The binder covered a patch near the N-terminus of its target, a bacterial protein with a CdiA C-terminal tRNA nuclease domain. This surface comprised a strand, the following loop and one face of a helix.

Target sequence: MSKKYEVVVKTDLIDSPHDHEMTAAVILAHHFKTNVIFLRPERKKTPDIEANGTKWEVKSPKGDGRKTIDNNLRTARKQSHNIVIDLRRAKLHQKKAEARIRYYLASGPHDIKRLKIITKARKIIDIL

Starting binder, a 64-residue minibinder: MELLYEVIAEIEREYGVRLRISEDYLRRLWRLVEERVKTMSKEEAKRYIKRAIFSKLPFPSSLQ

Here is the predicted structure of the unmutated complex.
């Protein structure tokens, strides 16, 4: 018996979630078994969502290059220590994207505390 | 505004969730779309409203 989770939209109209972001929120809600909140941006540098008591920055890269991964991680770190990389729209093969993420984390100091991947199969992989 | 709530219910069914959106947010969204939807069929209006909900319409900055 599945439970419906609540998705709370606290954004401004101009920042309302896109359909792919709604899907990511649903996947996270089921993963954490809790409600998800799309957060209202404060002036800037506000994480996208709150789930399971944690504020997450969600990036959904569409490119096919390794630089896409690096750029998404670099910008996400500015917003939160907790990052979700949603690979469902990425053109880069998932194994290569995962390997690049792990390489990025191993290659130098970073302040990322938690990193999750949403796979093309809509599964969550814990990297950190 | 009844049409807006119909679209929200369809999204809830499509995604399998309950949506929690403030009345003020919904009223502002309705003001944005209400004149345009008057000239549309019910089905066209629903599609237009859904696009507005998912940030697929340009919004003037004065709506912030």
């Amino acid at each position: 018996m599945s439970k419906k989770y609540e998705v709370v939209v606290k954004t401004d109209l101009i920042d309302s979630p896109h359909d792919h972001e709604m899907t990511a929120a649903v996947i996270l809600a089921h993963h954490f078994k809790t409600n998800v909140i799309f957060l209202r941006p404060e002036r800037k540098k506000t994480p996208d969502i709150e789930a399971n008591g944690t504020k997450w920055e969600v990036k959904s890269p569409k490119g096919d290059g390794r630089k896409t991964i690096d750029n998404n991680l670099r910008t996400a770190r500015k917003q939160s220590h907790n990052i979700v990389i949603d690979l469902r729209r990425a053109k880069l093969h998932q194994k290569k994207a995962e390997a690049r993420i792990r390489y990025y984390l191993a290659s130098g100091p970073h302040d990322i505390k938690r990193l999750k991947i949403i796979t093309k199969a809509r599964k969550i992989i814990d990297i950190l | 505004m009844e049409l807006l709530y119909e679209v929200i219910a369809e999204i809830e069914r499509e995604y399998g969730v309950r949506l929690r959106i403030s009345e003020d947010y919904l009223r502002r969204l309705w003001r944005l779309v209400e004149e345009r939807v008057k000239t549309m069929s019910k089905e066209e209006a629903k599609r237009y409203i859904k696009r507005a909900i998912f940030s697929k319409l340009p919004f003037p900055s004065s709506l912030q």

All structures were models, and every gain or loss of binding was calculated rather than measured. Each variant was compared with the reference, the best design so far, and its substitutions were carried forward only if it became the new reference. Substituted positions always belong to the binder.

## Variant 1

R20M+R28F+F59M altered Arg20, which paired its backbone with the target strand and lay against the target's Glu6 and Val8. Arg28 only grazed target Leu13, while Phe59 rested on it. Predicted affinity was far lower. No reliable bound arrangement emerged, leaving the responsible substitution unidentified.

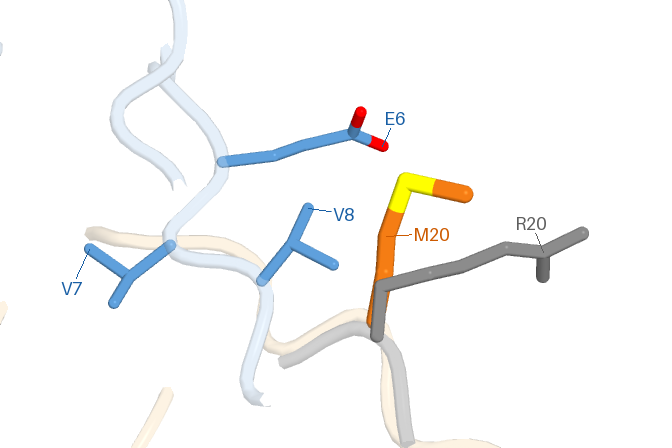
R20M beside target Glu6, Val7 and Val8, with the old side chain gray, the new one orange and target residues blue. Here and below, any dashes link polar atoms that lie close in one sampled model; a bond that most other predictions lack is treated as absent in the text.

## Variant 2

Y25A+F59V+L63P replaced Tyr25, which covered target Val9 and Leu13, along with Phe59 and the non-contacting Leu63. The combination was predicted to impair binding severely, and the binder could not be placed with confidence. Shrinking two aromatic side chains together may have left Leu13 poorly covered.

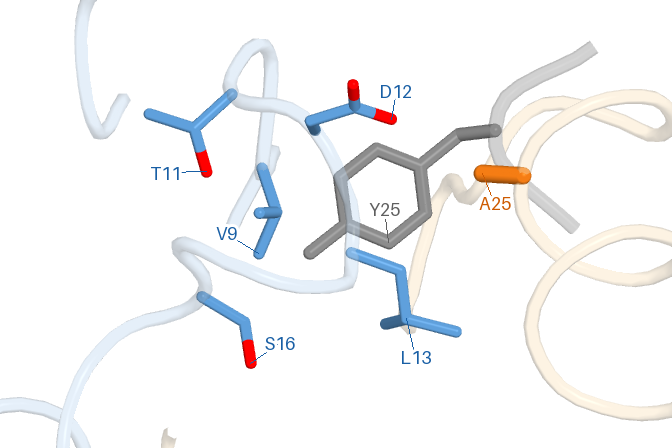
Y25A near target Val9, Leu13 and neighboring loop residues.

## Variant 3

Y15K+Y25N exchanged two tyrosines for polar residues. Tyr15 had lain on Met22, Thr23 and Val26 of the target helix, and Tyr25 on Val9 and Leu13. The modelled interface deteriorated sharply, with no dependable docking. The starting design may have lacked enough other contacts to spare both rings.

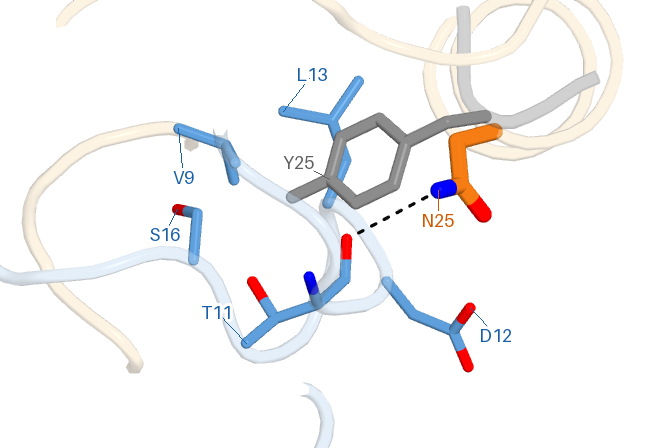
Y25N with target Val9, Thr11, Asp12, Leu13 and Ser16.

## Variant 4

V17H+I21T+K56L changed three loop residues. Val17 touched target Val7 and Val26, Ile21 touched Val9, and Lys56 formed a salt bridge with Asp19. Predicted binding fell steeply, and the binder's position became uncertain. Added polarity beside the valines or removal of the charge pair could each have contributed.

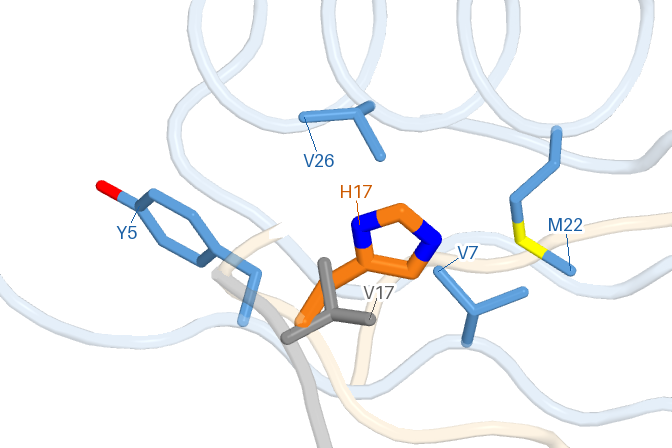
V17H, overlaid on the earlier design's pose, near target Tyr5, Val7, Met22 and Val26.

## Variant 5

L19A+Y25W+A52Y shortened Leu19, which bridged target Val7 and Met22, and enlarged both Tyr25 and Ala52, the latter in marginal contact with target Ser16. These changes were predicted to diminish binding greatly. Without a credible complex, a cavity at position 19 and crowding elsewhere remained only possibilities.

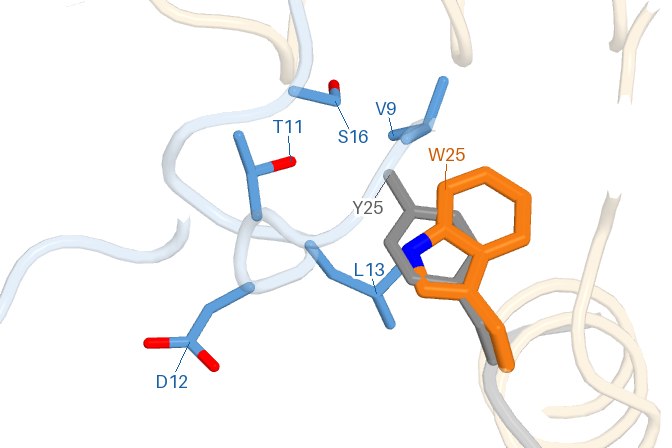
Y25W, overlaid on the earlier design's pose, near target Val9, Leu13 and Ser16.

## Variant 6

Y15K+Y25Q again removed the rings lying on the target helix and on Val9 and Leu13, now with glutamine at position 25. Predicted affinity was much lower, and no convincing binding mode appeared. Glutamine's extra methylene apparently offered no remedy in this pairing.

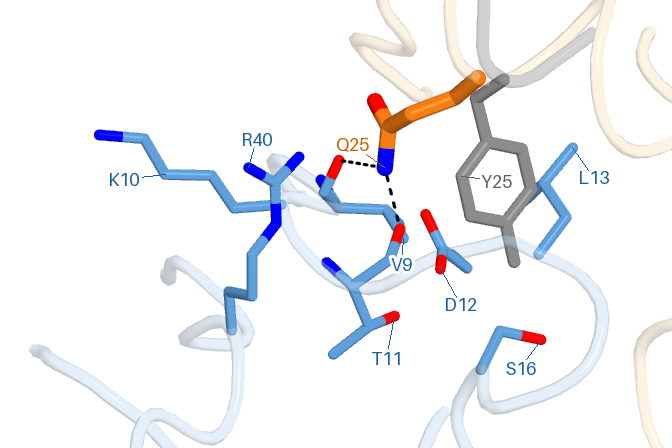
Y25Q near target Val9 through Leu13, Ser16 and Arg40.

## Variant 7

Y25N+R28E+R51K replaced Tyr25 and reversed the charge of Arg28, both beside target Leu13. Arg51 had no persistent contact. The modelled interface deteriorated badly and lost its defined geometry. Glu28 may have been unwelcome near target Asp12, although its effect was not isolated.

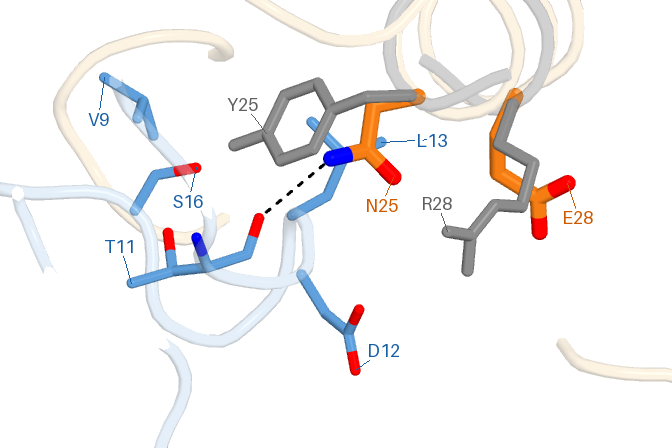
Y25N and R28E near target Val9, Asp12 and Leu13.

## Variant 8

R28I+F54Y changed the peripheral Arg28 and added a hydroxyl to Phe54, which nestled against target His18, Asp19 and Met22 and hydrogen-bonded to His18 through its backbone. The pair was predicted to impair binding heavily, and docking was unresolved. The site may have had little room for a hydroxyl, but losing the arginine could also have mattered.

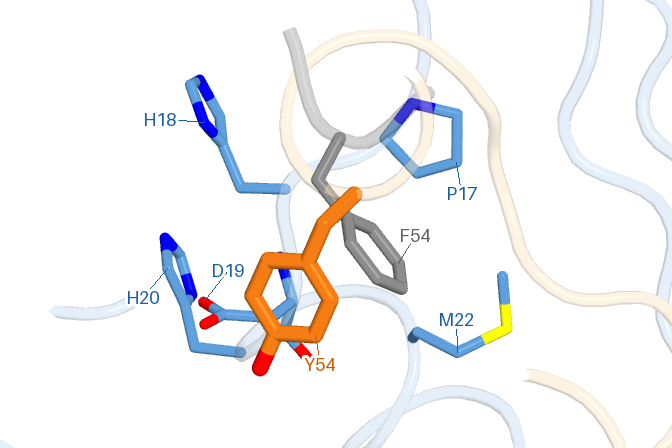
F54Y, overlaid on the earlier design's pose, near target His18, Asp19 and Met22.

## Variant 9

R18K+Y25K introduced lysines at Arg18, which touched target Glu6 and paired its backbone with Tyr5 and Val7, and at Tyr25 over Val9 and Leu13. Predicted affinity was far lower, with no trustworthy placement. Since R18K preserved both charge and backbone, putting a charge on the hydrophobic patch seemed the likelier cost.

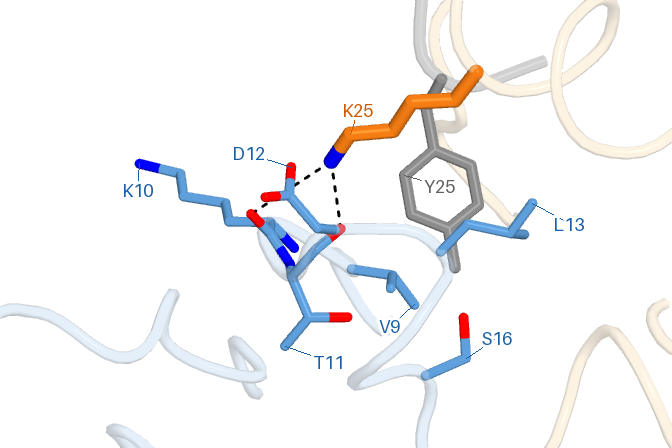
Y25K beside target Val9 through Leu13 and Ser16.

## Variant 10

I21Y+L29N+F59M altered Ile21, on target Val9, and Leu29 and Phe59, both on Leu13. The set was predicted to diminish binding drastically, and no settled complex was obtained. Changing size and polarity together probably disturbed the fit around these two nonpolar target residues.

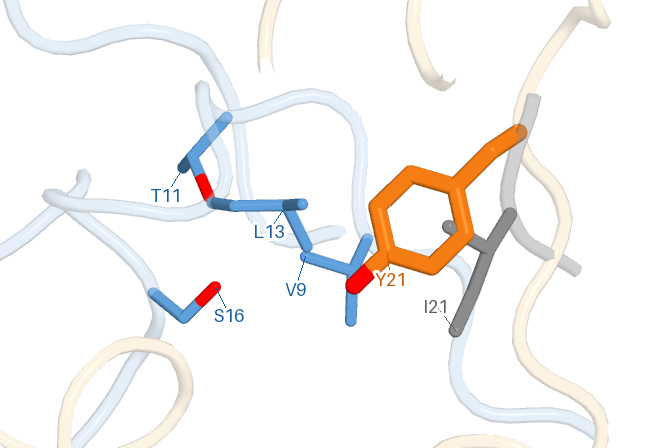
I21Y with target Val9, Thr11, Leu13 and Ser16.

## Variant 11

L29A+F59K replaced two hydrophobic partners of target Leu13 with a small residue and a charged one. Predicted binding weakened greatly, leaving the binder's orientation in doubt. Leu13 had plausibly lost too much nonpolar cover.

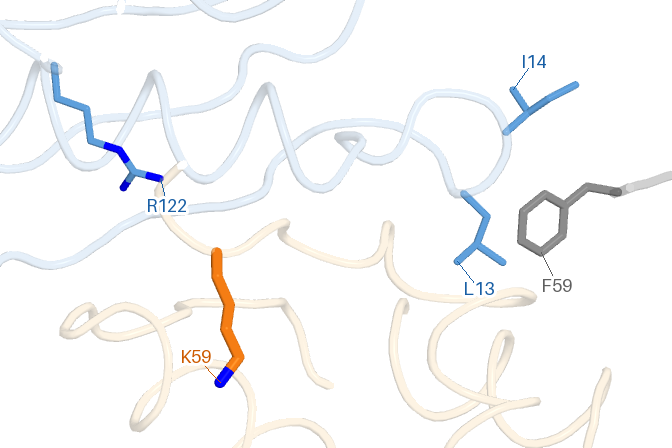
F59K, overlaid on the earlier design's pose, near target Leu13, Ile14 and Arg122.

## Variant 12

V17L+S55H enlarged Val17, next to target Val7 and Val26, and Ser55, which hydrogen-bonded to target Ser16. The modelled interface deteriorated markedly and could no longer be defined reliably. Either larger side chain might have crowded a close fit.

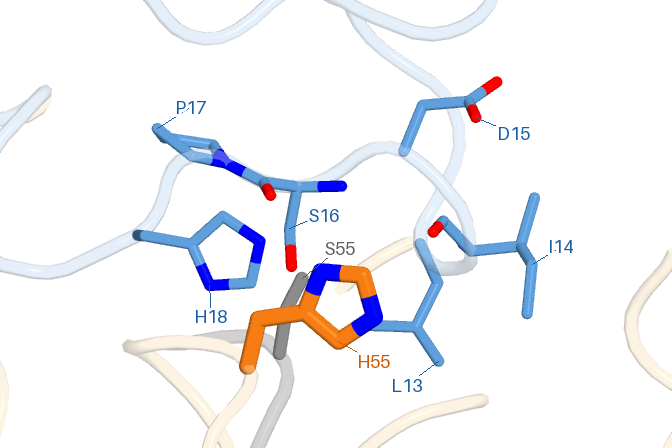
S55H beside the target loop from Leu13 to His18.

## Variant 13

Y15K+L57G+P60I replaced Tyr15, on target Met22, Thr23 and Val26, together with Leu57 and Pro60 of the last helix, neither of which made lasting contact. The combination was predicted to improve binding, and it became the reference.

Lys15 stayed against Met22 and Val26 while forming a salt bridge with Asp19 and a hydrogen bond with Thr23. Gly57 made a backbone hydrogen bond with target Ile14, and Ile60 lay on Leu13 and Ile14. The binder's Phe59 left Leu13, and its Lys56 gained a salt bridge with Glu21.

Glycine's flexibility and the removal of proline may have let this segment settle against the target loop. Y15K had also appeared in variants 3 and 6, so its value probably depended on the accompanying substitutions.

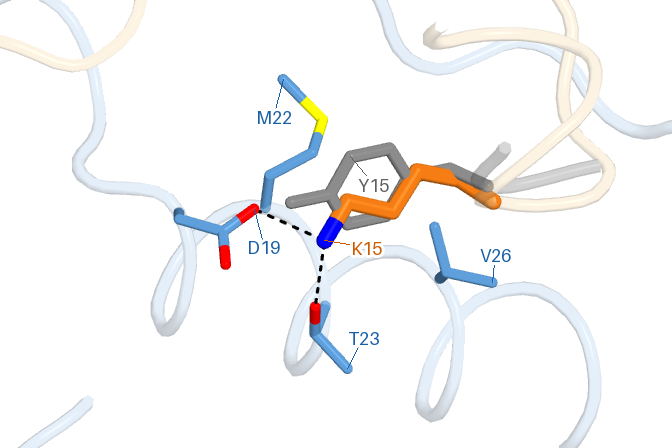
Y15K with target Asp19, Met22, Thr23 and Val26.

## Variant 14

K56I+I60D was made on the new reference. There, Lys56 ran along target Asp15 through His18 and paired with Glu21, while Ile60 covered Leu13 and Ile14. Predicted affinity was much lower.

Ile56 touched Leu13 and Ile14 instead, and Asp60 found no stable partner. The backbone hydrogen bonds from binder Ser55 to Ser16 and from Gly57 to Ile14 disappeared. Losing the salt bridge and placing a carboxylate at a nonpolar site probably displaced the segment.

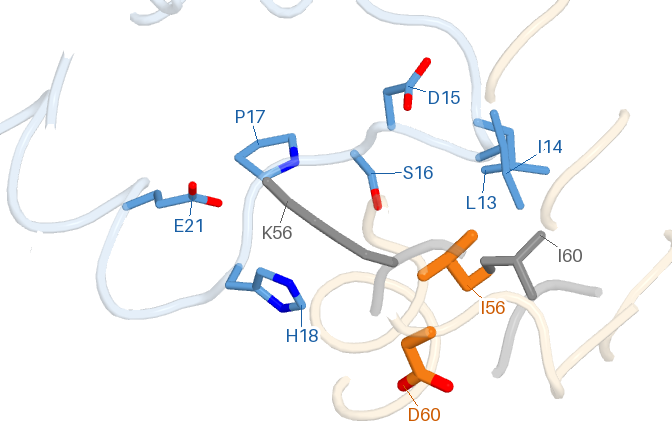
K56I and I60D beside target Leu13 through His18 and Glu21.

## Variant 15

Y25S+K56S shortened Tyr25, now touching target Val9, Asp12 and Leu13, and Lys56, the partner of Glu21. The pair was predicted to diminish binding severely and gave no well-defined complex. Serine could hardly have matched lysine's reach or charge, though Y25S may have shared the cost.

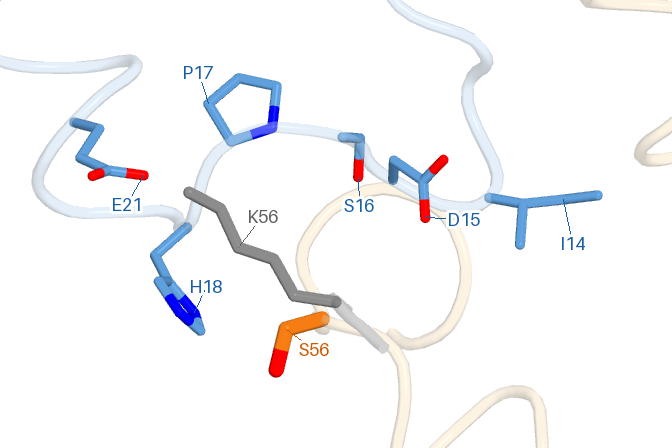
K56S with target Ile14 through His18 and Glu21.

## Variant 16

Y25N+K50R replaced Tyr25, on target Val9, Asp12 and Leu13, and Lys50, which had no regular target contact. Predicted affinity was higher, and this variant became the reference.

Asn25 hydrogen-bonded to the backbone of target Thr11 and still touched Leu13, while Arg50 formed a salt bridge with Asp19. The binder's Lys56 gained a hydrogen bond to the Ser16 backbone but left Pro17. Backbone hydrogen bonds from Ile53 and Ser55 to Ser16 were lost, and binder Glu14 came close to the like-charged Asp19.

The new polar contacts presumably outweighed these costs. Y25N had accompanied large predicted losses in variants 3 and 7, so the remodelled last helix or Arg50 may have supplied the support it needed.

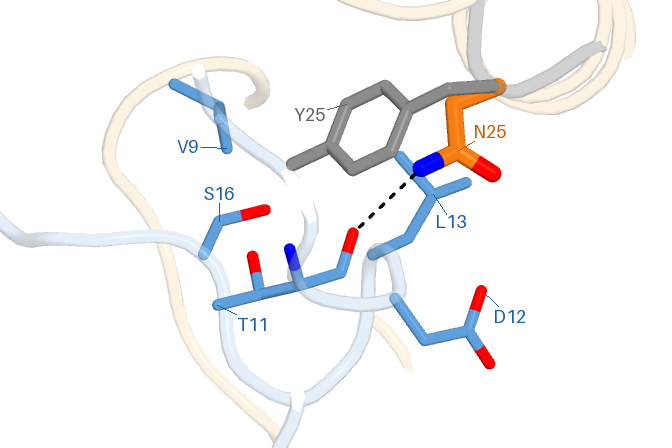
Y25N with target Val9, Thr11, Asp12, Leu13 and Ser16.

## The resulting design

Variant 16 was the best overall. It carried Y15K+Y25N+K50R+L57G+P60I and had a confidently modelled interface, with predicted binding far above that of the starting design.

Final sequence: MELLYEVIAEIEREKGVRLRISEDNLRRLWRLVEERVKTMSKEEAKRYIRRAIFSKGPFISSLQ

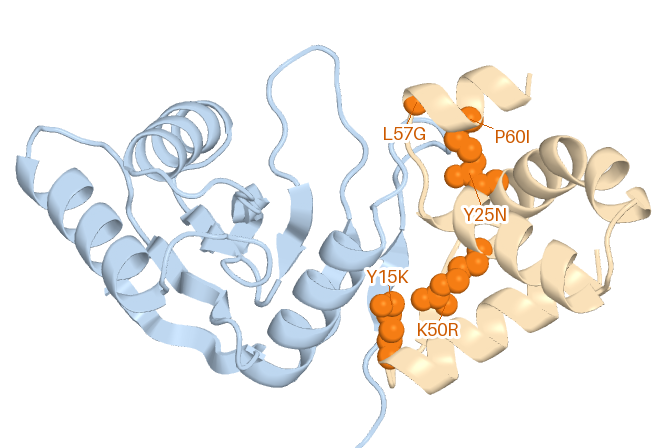
The final complex, with the target pale blue, the binder pale orange and side chains that differ from the start as orange spheres.

## What the target asked of a binder

The predictions favored backbone pairing of binder Arg18 and Arg20 with the target strand, flanked by nonpolar side chains. Val17, Leu19 and Ile21 covered the target's Val7, Val9, Met22 and Val26, while Phe54 sat against His18, Asp19 and Met22.

Along the target loop, the models favored hydrophobic Leu29 and Ile60 on Leu13, a small amide at position 25 reaching the Thr11 backbone, and glycine at position 57 bonding to Ile14. The target's acidic residues were met by long, positive side chains: Lys15 and Arg50 at Asp19, Lys56 at Glu21, Arg20 at Glu6 and Arg28 at Asp12.

The predictions disfavored combinations that removed Lys56, stripped nonpolar cover from Leu13, put acids at binder positions 28 or 60, or enlarged closely fitted residues. No substitution was tested alone, so these preferences applied to combinations, and the same lysine or asparagine could accompany a predicted loss in one setting and a gain in another.